The target is phosphoheptose isomerase from Pasteurellaceae, with this sequence: MMLEKIQNSFTESIQLQIAATELLPAKLEQAAKQMQGCLLRGNKIIVCGHGRSYGNAQLLVSHLLHQYEMARPTLYAVQLDLTGTVAGVAVQRNEFDLLYQKQLQAVYREGDIFVCFSPLGNEEAVLNAIHFAKGEGLDIIVFTSNLNEHTQGLLDEEDIEIAIPSMNEARVIEGHLFCVNLLCELVDHLLFS

The starting nanobody (VHH), numbered sequentially rather than by an antibody scheme, was: QLQLVESGGGLVQPGGSLRLSCEASGSIISDYYAAWYRQAPGKQRELVAWITIGGKTNYADSVKGRFTISRDNAKNTVYLQMNSLRPEDTAIYYCAAVGPDENLGNMHWGKGTPVTVSS

All structures and outcomes described here are computed predictions, and none was measured in an experiment.

The first variant put alanine in place of Asn103, a residue in the binder's CDR3 that only grazed target Pro73 and Thr74. It was superior by the score and became the working design. Alanine grazed the same residues, so the contacts do not explain the gain.

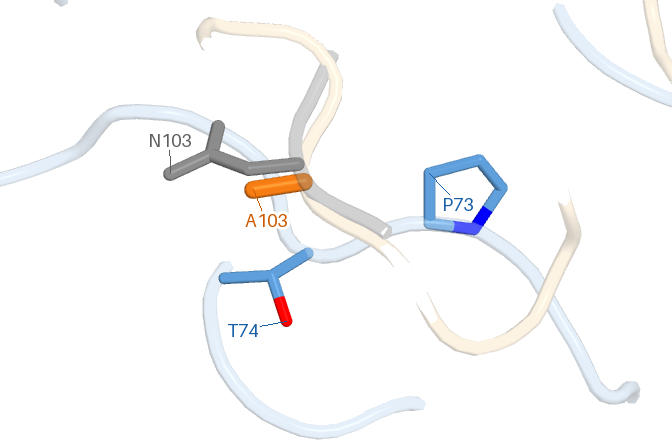
Alanine in place of binder Asn103 near target Pro73 and Thr74, with the old side chain gray, the new one orange and target residues blue. These views use one predicted model apiece and draw its polar contacts as dashes; the description keeps to bonds found in a majority of the models.

The next variant combined threonine in place of Ile28 in CDR1 with tyrosine in place of Gly105 in CDR3. Neither original residue had a consistent contact with the target. The pair gave a predicted gain, and both were carried forward. Thr28 still made no lasting contact, whereas Tyr105 lay against the target loop at Thr74, Leu75 and Tyr76. An aromatic ring offers packing surface that glycine lacks, which makes Tyr105 the likelier contributor, although neither substitution was tested alone.

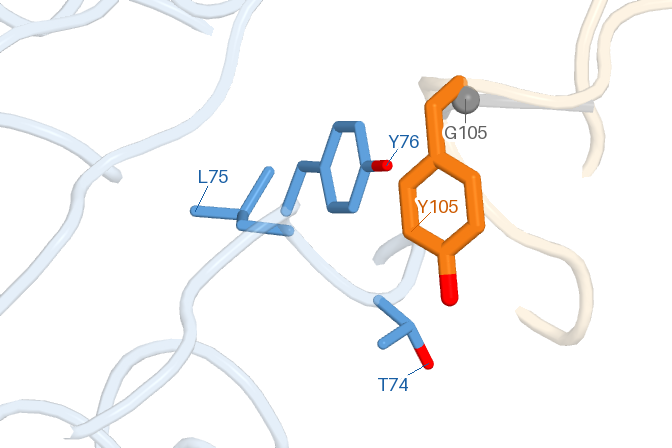
Tyrosine in place of binder Gly105, with target Thr74, Leu75 and Tyr76.

Arginine was then tried in place of Tyr105, replacing the ring that rested on target Thr74, Leu75 and Tyr76. Predicted binding was essentially unchanged, and the working design kept tyrosine. Arg105 packed only against target Tyr76. Its long chain and flat guanidinium group suit an aromatic neighbor, so reaching Tyr76 may be what matters most at this position.

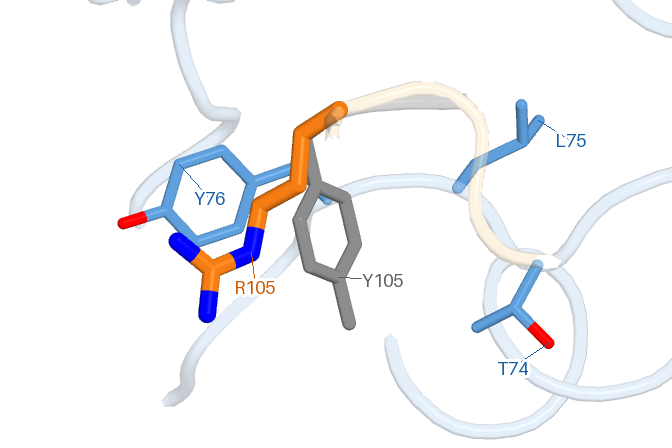
Arginine in place of binder Tyr105, beside target Thr74, Leu75 and Tyr76.

Elsewhere in CDR3, tyrosine went in place of Gly99, which had only a marginal contact with target Pro73. The result was a large predicted loss. The variant could not be placed reliably on the target, leaving no new contacts to interpret. Glycine takes up little room and allows backbone angles that other residues disfavor, and the binder loop may depend on either property.

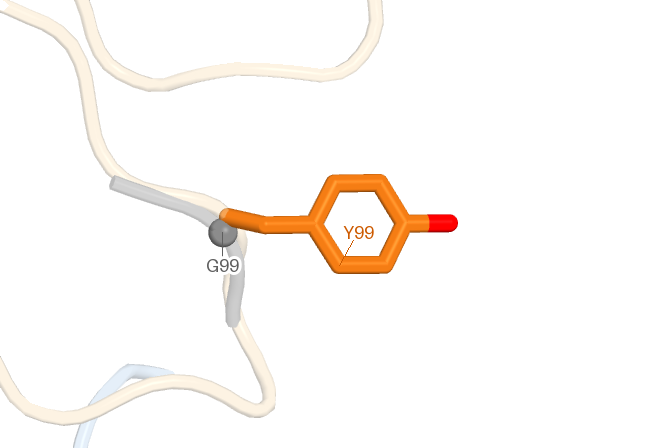
Tyrosine in place of binder Gly99, with no target residue near enough to be drawn.

Valine in place of Trp50 came together with leucine in place of Tyr105. Trp50, in the binder's CDR2, had packed against target Leu40 and Phe192 and hydrogen-bonded to the backbone of target Leu191, while Tyr105 had covered target Thr74, Leu75 and Tyr76. This variant underperformed badly in silico, and no dependable bound structure emerged. Valine is much smaller than tryptophan and has no side-chain hydrogen-bond donor, which is a plausible cause, but its effect cannot be separated from that of Leu105.

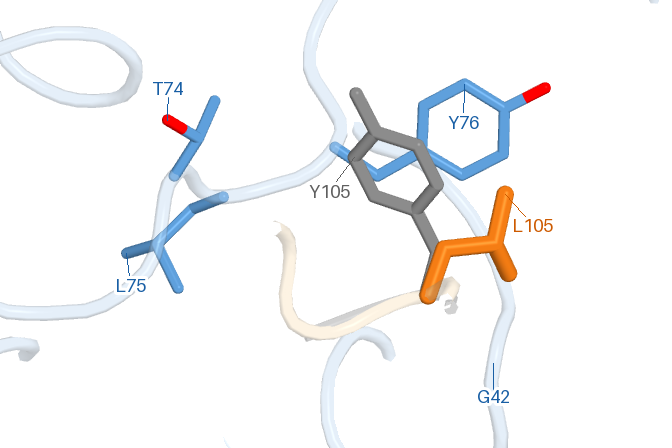
Leucine in place of binder Tyr105, with target Gly42, Thr74, Leu75 and Tyr76.

Another variant put leucine in place of Gly99, the CDR3 residue that skimmed target Pro73. It was inferior to the working design by the score. Leu99 made no more of Pro73 than glycine had, and binder Tyr105 lost its packing against target Leu75. That change further along the loop suggests that a side chain at position 99 disturbed how CDR3 sat on the target.

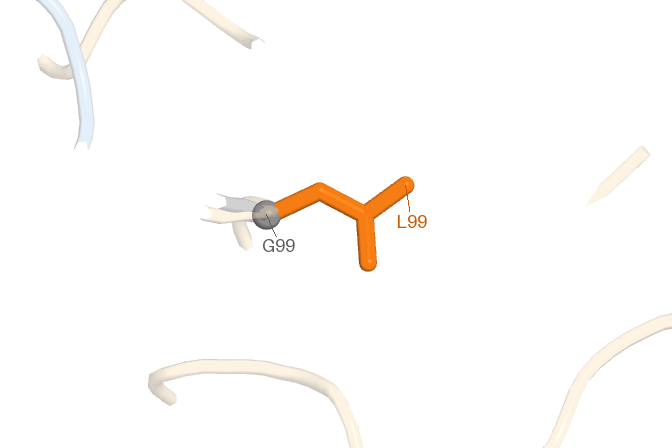
Leucine in place of binder Gly99, with no target residue within drawing distance.

Lysine in place of Trp50 removed the binder's indole ring from between target Leu40 and Phe192, along with its hydrogen bond to the Leu191 backbone. This was computed to be strongly unfavorable, and the binding mode became uncertain. Because the substitution stood alone, it showed that position 50 was sensitive in its own right. Lysine can donate hydrogen bonds, but a flexible, charged chain is probably a poor substitute for a broad ring on these hydrophobic helix residues.

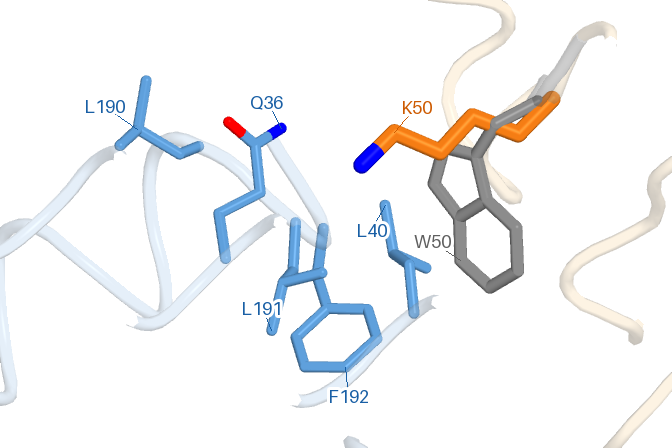
Lysine in place of binder Trp50, overlaid on the earlier design's pose, with target Gln36, Leu40, Leu190, Leu191 and Phe192.

Arginine in place of Trp50 was paired with valine in place of Pro100. The tryptophan had engaged target Leu40, Leu191 and Phe192, and the CDR3 proline had rested against target Ala71 and Arg72. Predicted binding was reduced. Arg50 packed against target Leu40 and Leu191 and hydrogen-bonded to the backbones of Leu190 and Leu191, but no longer packed with Phe192. Val100 kept target Arg72 and gave up Ala71. The added polar bonding apparently did not make up for lost aromatic packing, lost proline rigidity, or both.

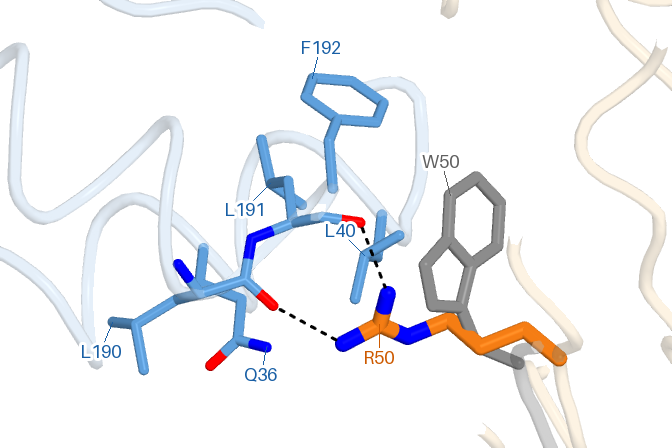
Arginine in place of binder Trp50, among target Gln36, Leu40, Leu190, Leu191 and Phe192.

The following variant had phenylalanine in place of Trp50 and tyrosine in place of Gly99. These replaced the binder's contact with target Leu40, Leu191 and Phe192, and its light touch on Pro73, respectively. The combination was far inferior by the score. Phe50 held on to target Phe192 but lost the Leu40 packing and the backbone hydrogen bond, as might be expected of a smaller ring with no NH. Tyr99 hardly met target Pro73. Since Tyr99 alone had already caused a large predicted loss, the cost of phenylalanine remained unknown.

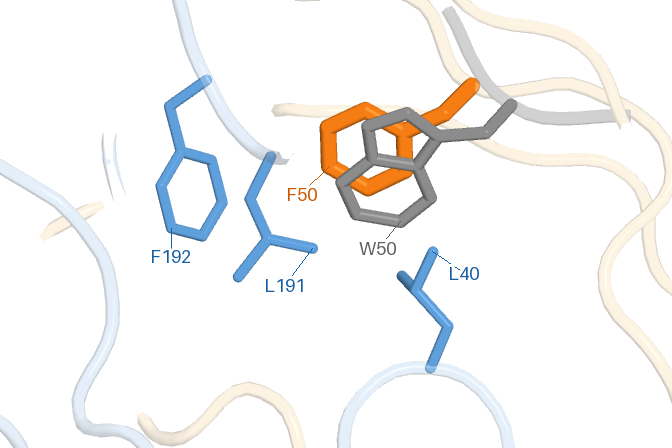
Phenylalanine in place of binder Trp50, with target Leu40, Leu191 and Phe192.

Next came arginine in place of Leu104. This CDR3 leucine had nestled against target Leu39 and Leu75, while its backbone hydrogen-bonded to the backbone of target Thr74. Predicted binding was sharply reduced, and the complex could not be modelled with confidence. The likely difficulty was placing a charge against a leucine-lined patch, which offers little to compensate for the loss of surrounding water.

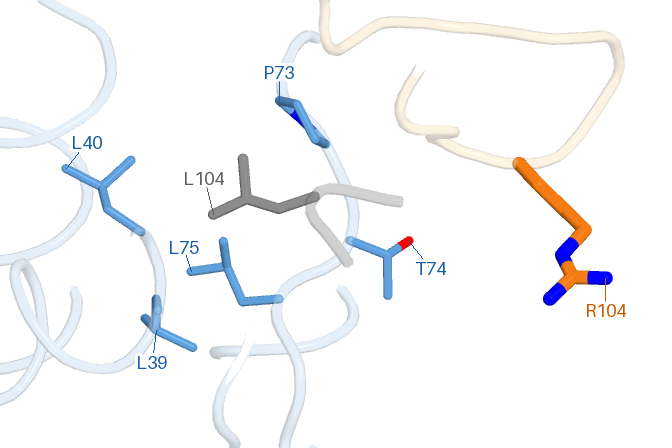
Arginine in place of binder Leu104, overlaid on the earlier design's pose, with target Leu39, Leu40, Pro73, Thr74 and Leu75.

Tryptophan in place of Val98 enlarged a CDR3 side chain that had sat against target Pro73. It underperformed the working design by a wide margin in silico. No trustworthy arrangement was obtained, so the reason is a guess. Aromatic rings often pack well on proline, but a space that suited valine may simply have been too small for an indole.

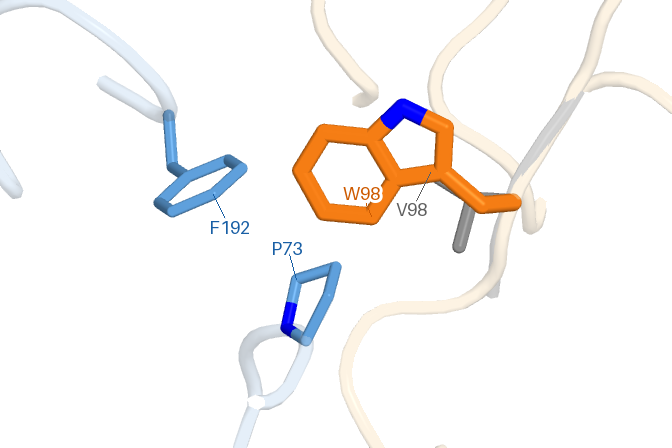
Tryptophan in place of binder Val98, overlaid on the earlier design's pose, with target Pro73 and Phe192.

Tyrosine was tried in place of Leu104, the binder residue that touched target Leu39 and Leu75 and paired with the Thr74 backbone. This brought a large predicted loss, with no well-defined bound position. Tyrosine is uncharged, so charge alone could not account for the sensitivity of this site. Its long, flat ring and polar hydroxyl probably fit the patch less well than a compact, branched aliphatic group.

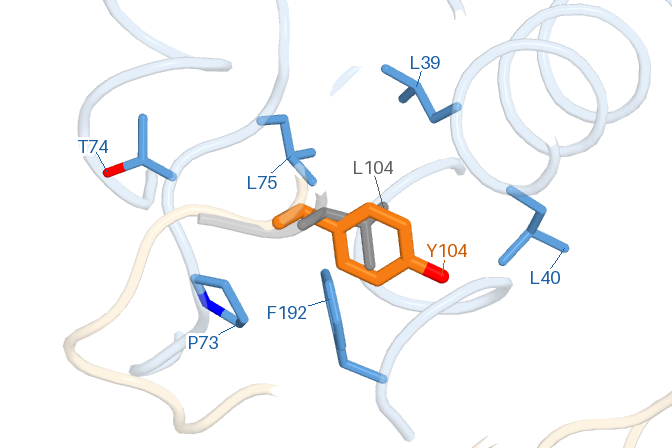
Tyrosine in place of binder Leu104, with target Leu39, Leu40, Pro73, Thr74, Leu75 and Phe192.

Proline in place of Leu104 altered both the side chain facing target Leu39 and Leu75 and the binder backbone bonded to target Thr74. It was computed to be highly unfavorable, and its contacts could not be read reliably. Proline is nonpolar, but it has less reach than leucine, lacks a backbone NH and restricts the chain. It could therefore have spoiled the packing, the backbone pairing or both.

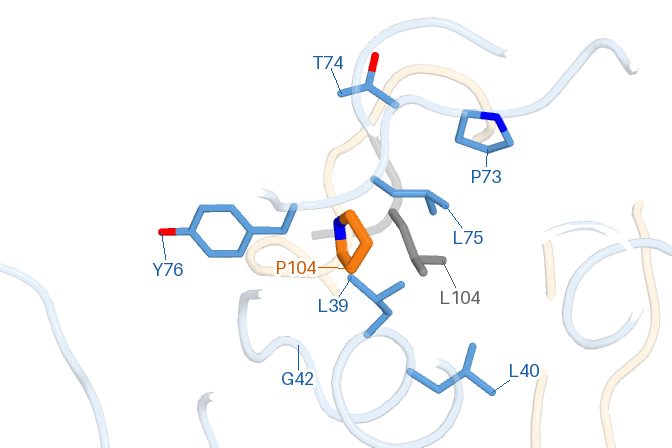
Proline in place of binder Leu104, with target Leu39, Leu40, Gly42 and Pro73 through Tyr76.

In CDR2, histidine went in place of Asn58, which had only brushed target Gln36. The variant was about level by the score, so asparagine stayed in the working design. His58 brushed target Leu40 as well as Gln36, but that faint extra contact seemed to be worth little.

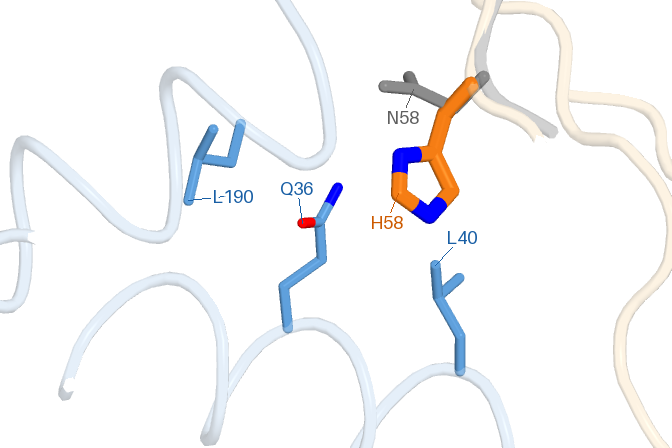
Histidine in place of binder Asn58, near target Gln36, Leu40 and Leu190.

Methionine in place of Gly99 put a flexible side chain where the binder had scarcely contacted target Pro73. The outcome was a predicted loss. Met99 also stayed at the fringe of Pro73 and gained no packing. With tyrosine, leucine and methionine all unfavorable, the simplest inference was that CDR3 needed glycine's small size or backbone freedom to keep its shape.

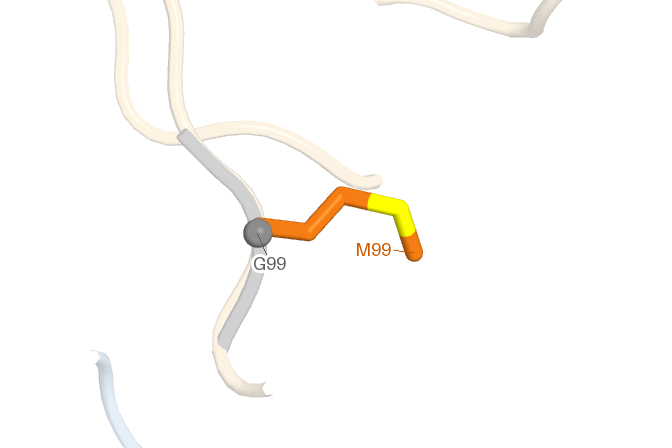
Methionine in place of binder Gly99, with no target residue close enough to appear.

Leucine in place of Tyr33 was combined with glutamate in place of Leu104. Tyr33, in CDR1, had bridged target Pro73 and Phe192, and Leu104 had contacted target Leu39, Leu75 and the Thr74 backbone. Predicted binding was greatly reduced, and no convincing complex was found. A carboxylate against target leucines would be costly, in line with the other losses at position 104. Removing the Tyr33 ring may have added to that, but it was never tested separately.

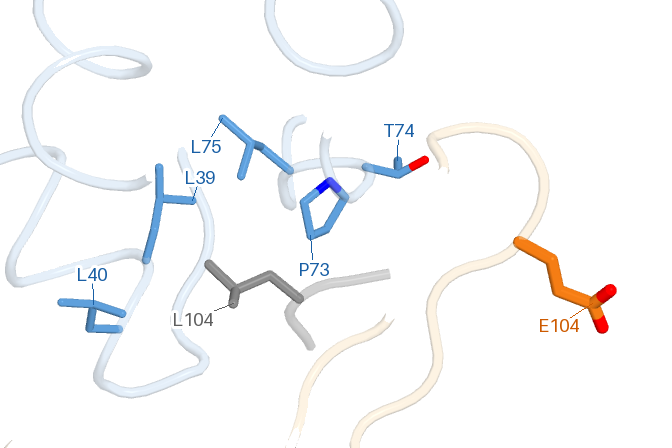
Glutamate in place of binder Leu104, overlaid on the earlier design's pose, with target Leu39, Leu40, Pro73, Thr74 and Leu75.

Leucine was then put in place of Asn58, the CDR2 residue at the edge of target Gln36. It outperformed the working design in silico and was kept. Leu58 made only glancing contact with target Gln36 and Leu40, just as histidine had, so the contacts do not explain the difference. A nonpolar side chain may be a better neighbor for target Leu40 than either asparagine or histidine.

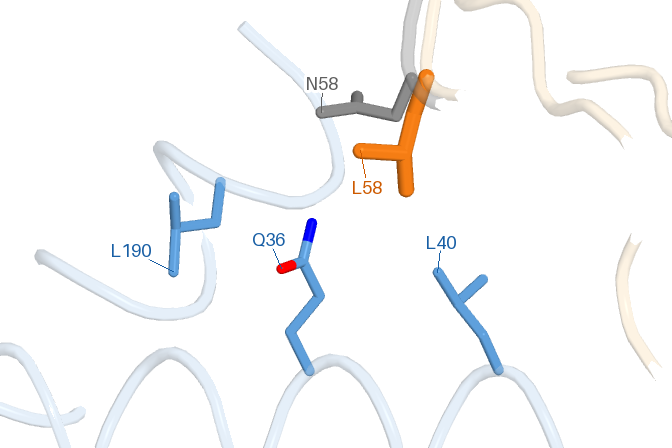
Leucine in place of binder Asn58, near target Gln36, Leu40 and Leu190.

That variant was the best design overall, differing from the start by Thr28, Leu58, Ala103 and Tyr105. It was far superior to the starting nanobody by the score, although its interface was predicted with only moderate confidence.

Its sequence was: QLQLVESGGGLVQPGGSLRLSCEASGSTISDYYAAWYRQAPGKQRELVAWITIGGKTLYADSVKGRFTISRDNAKNTVYLQMNSLRPEDTAIYYCAAVGPDEALYNMHWGKGTPVTVSS

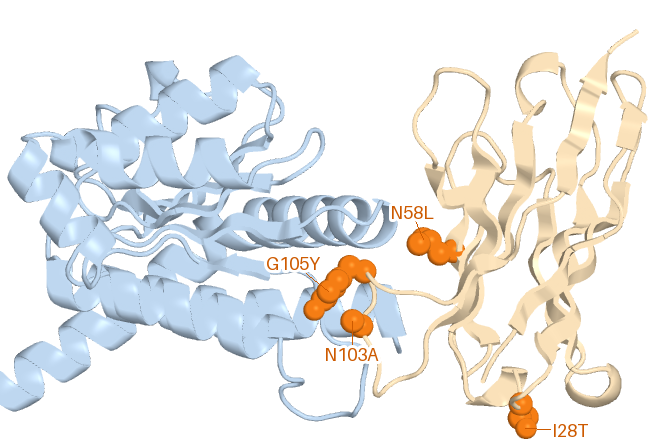
The whole final complex, with the target pale blue, the binder pale orange and the side chains that differ from the start shown as orange spheres.

Taken together, the predictions favored a binder that covered the target's hydrophobic helix residues Leu39, Leu40 and Phe192 while running CDR3 along the target loop from Ala71 to Tyr76. On the helices, they favored tryptophan at binder position 50, where a broad ring supplied both packing and a hydrogen bond to the target backbone. Around it, binder Tyr33 and Thr52 met target Phe192, and framework Leu47 and Tyr37 engaged target Leu40 through packing and a bond to its backbone, respectively. Binder Gln44 also hydrogen-bonded to target Glu110, and binder Lys56 lay against target Ser193. None of these supporting residues was varied alone.

Along the target loop, the predictions favored backbone pairing of binder Glu102 and Leu104 with target Thr74, with the Leu104 side chain seated against target Leu39 and Leu75. The preferred CDR3 also had a compact valine at 98, glycine at 99 and alanine rather than asparagine at 103. At 105, tyrosine and arginine both reached target Tyr76 and served about equally, while in CDR2 leucine was the best of the residues tried at 58. The substitutions to avoid, on this computed evidence, were bulky side chains at 98 or 99, charged, aromatic or proline replacements for Leu104, and giving up the Trp50 ring, most clearly for lysine.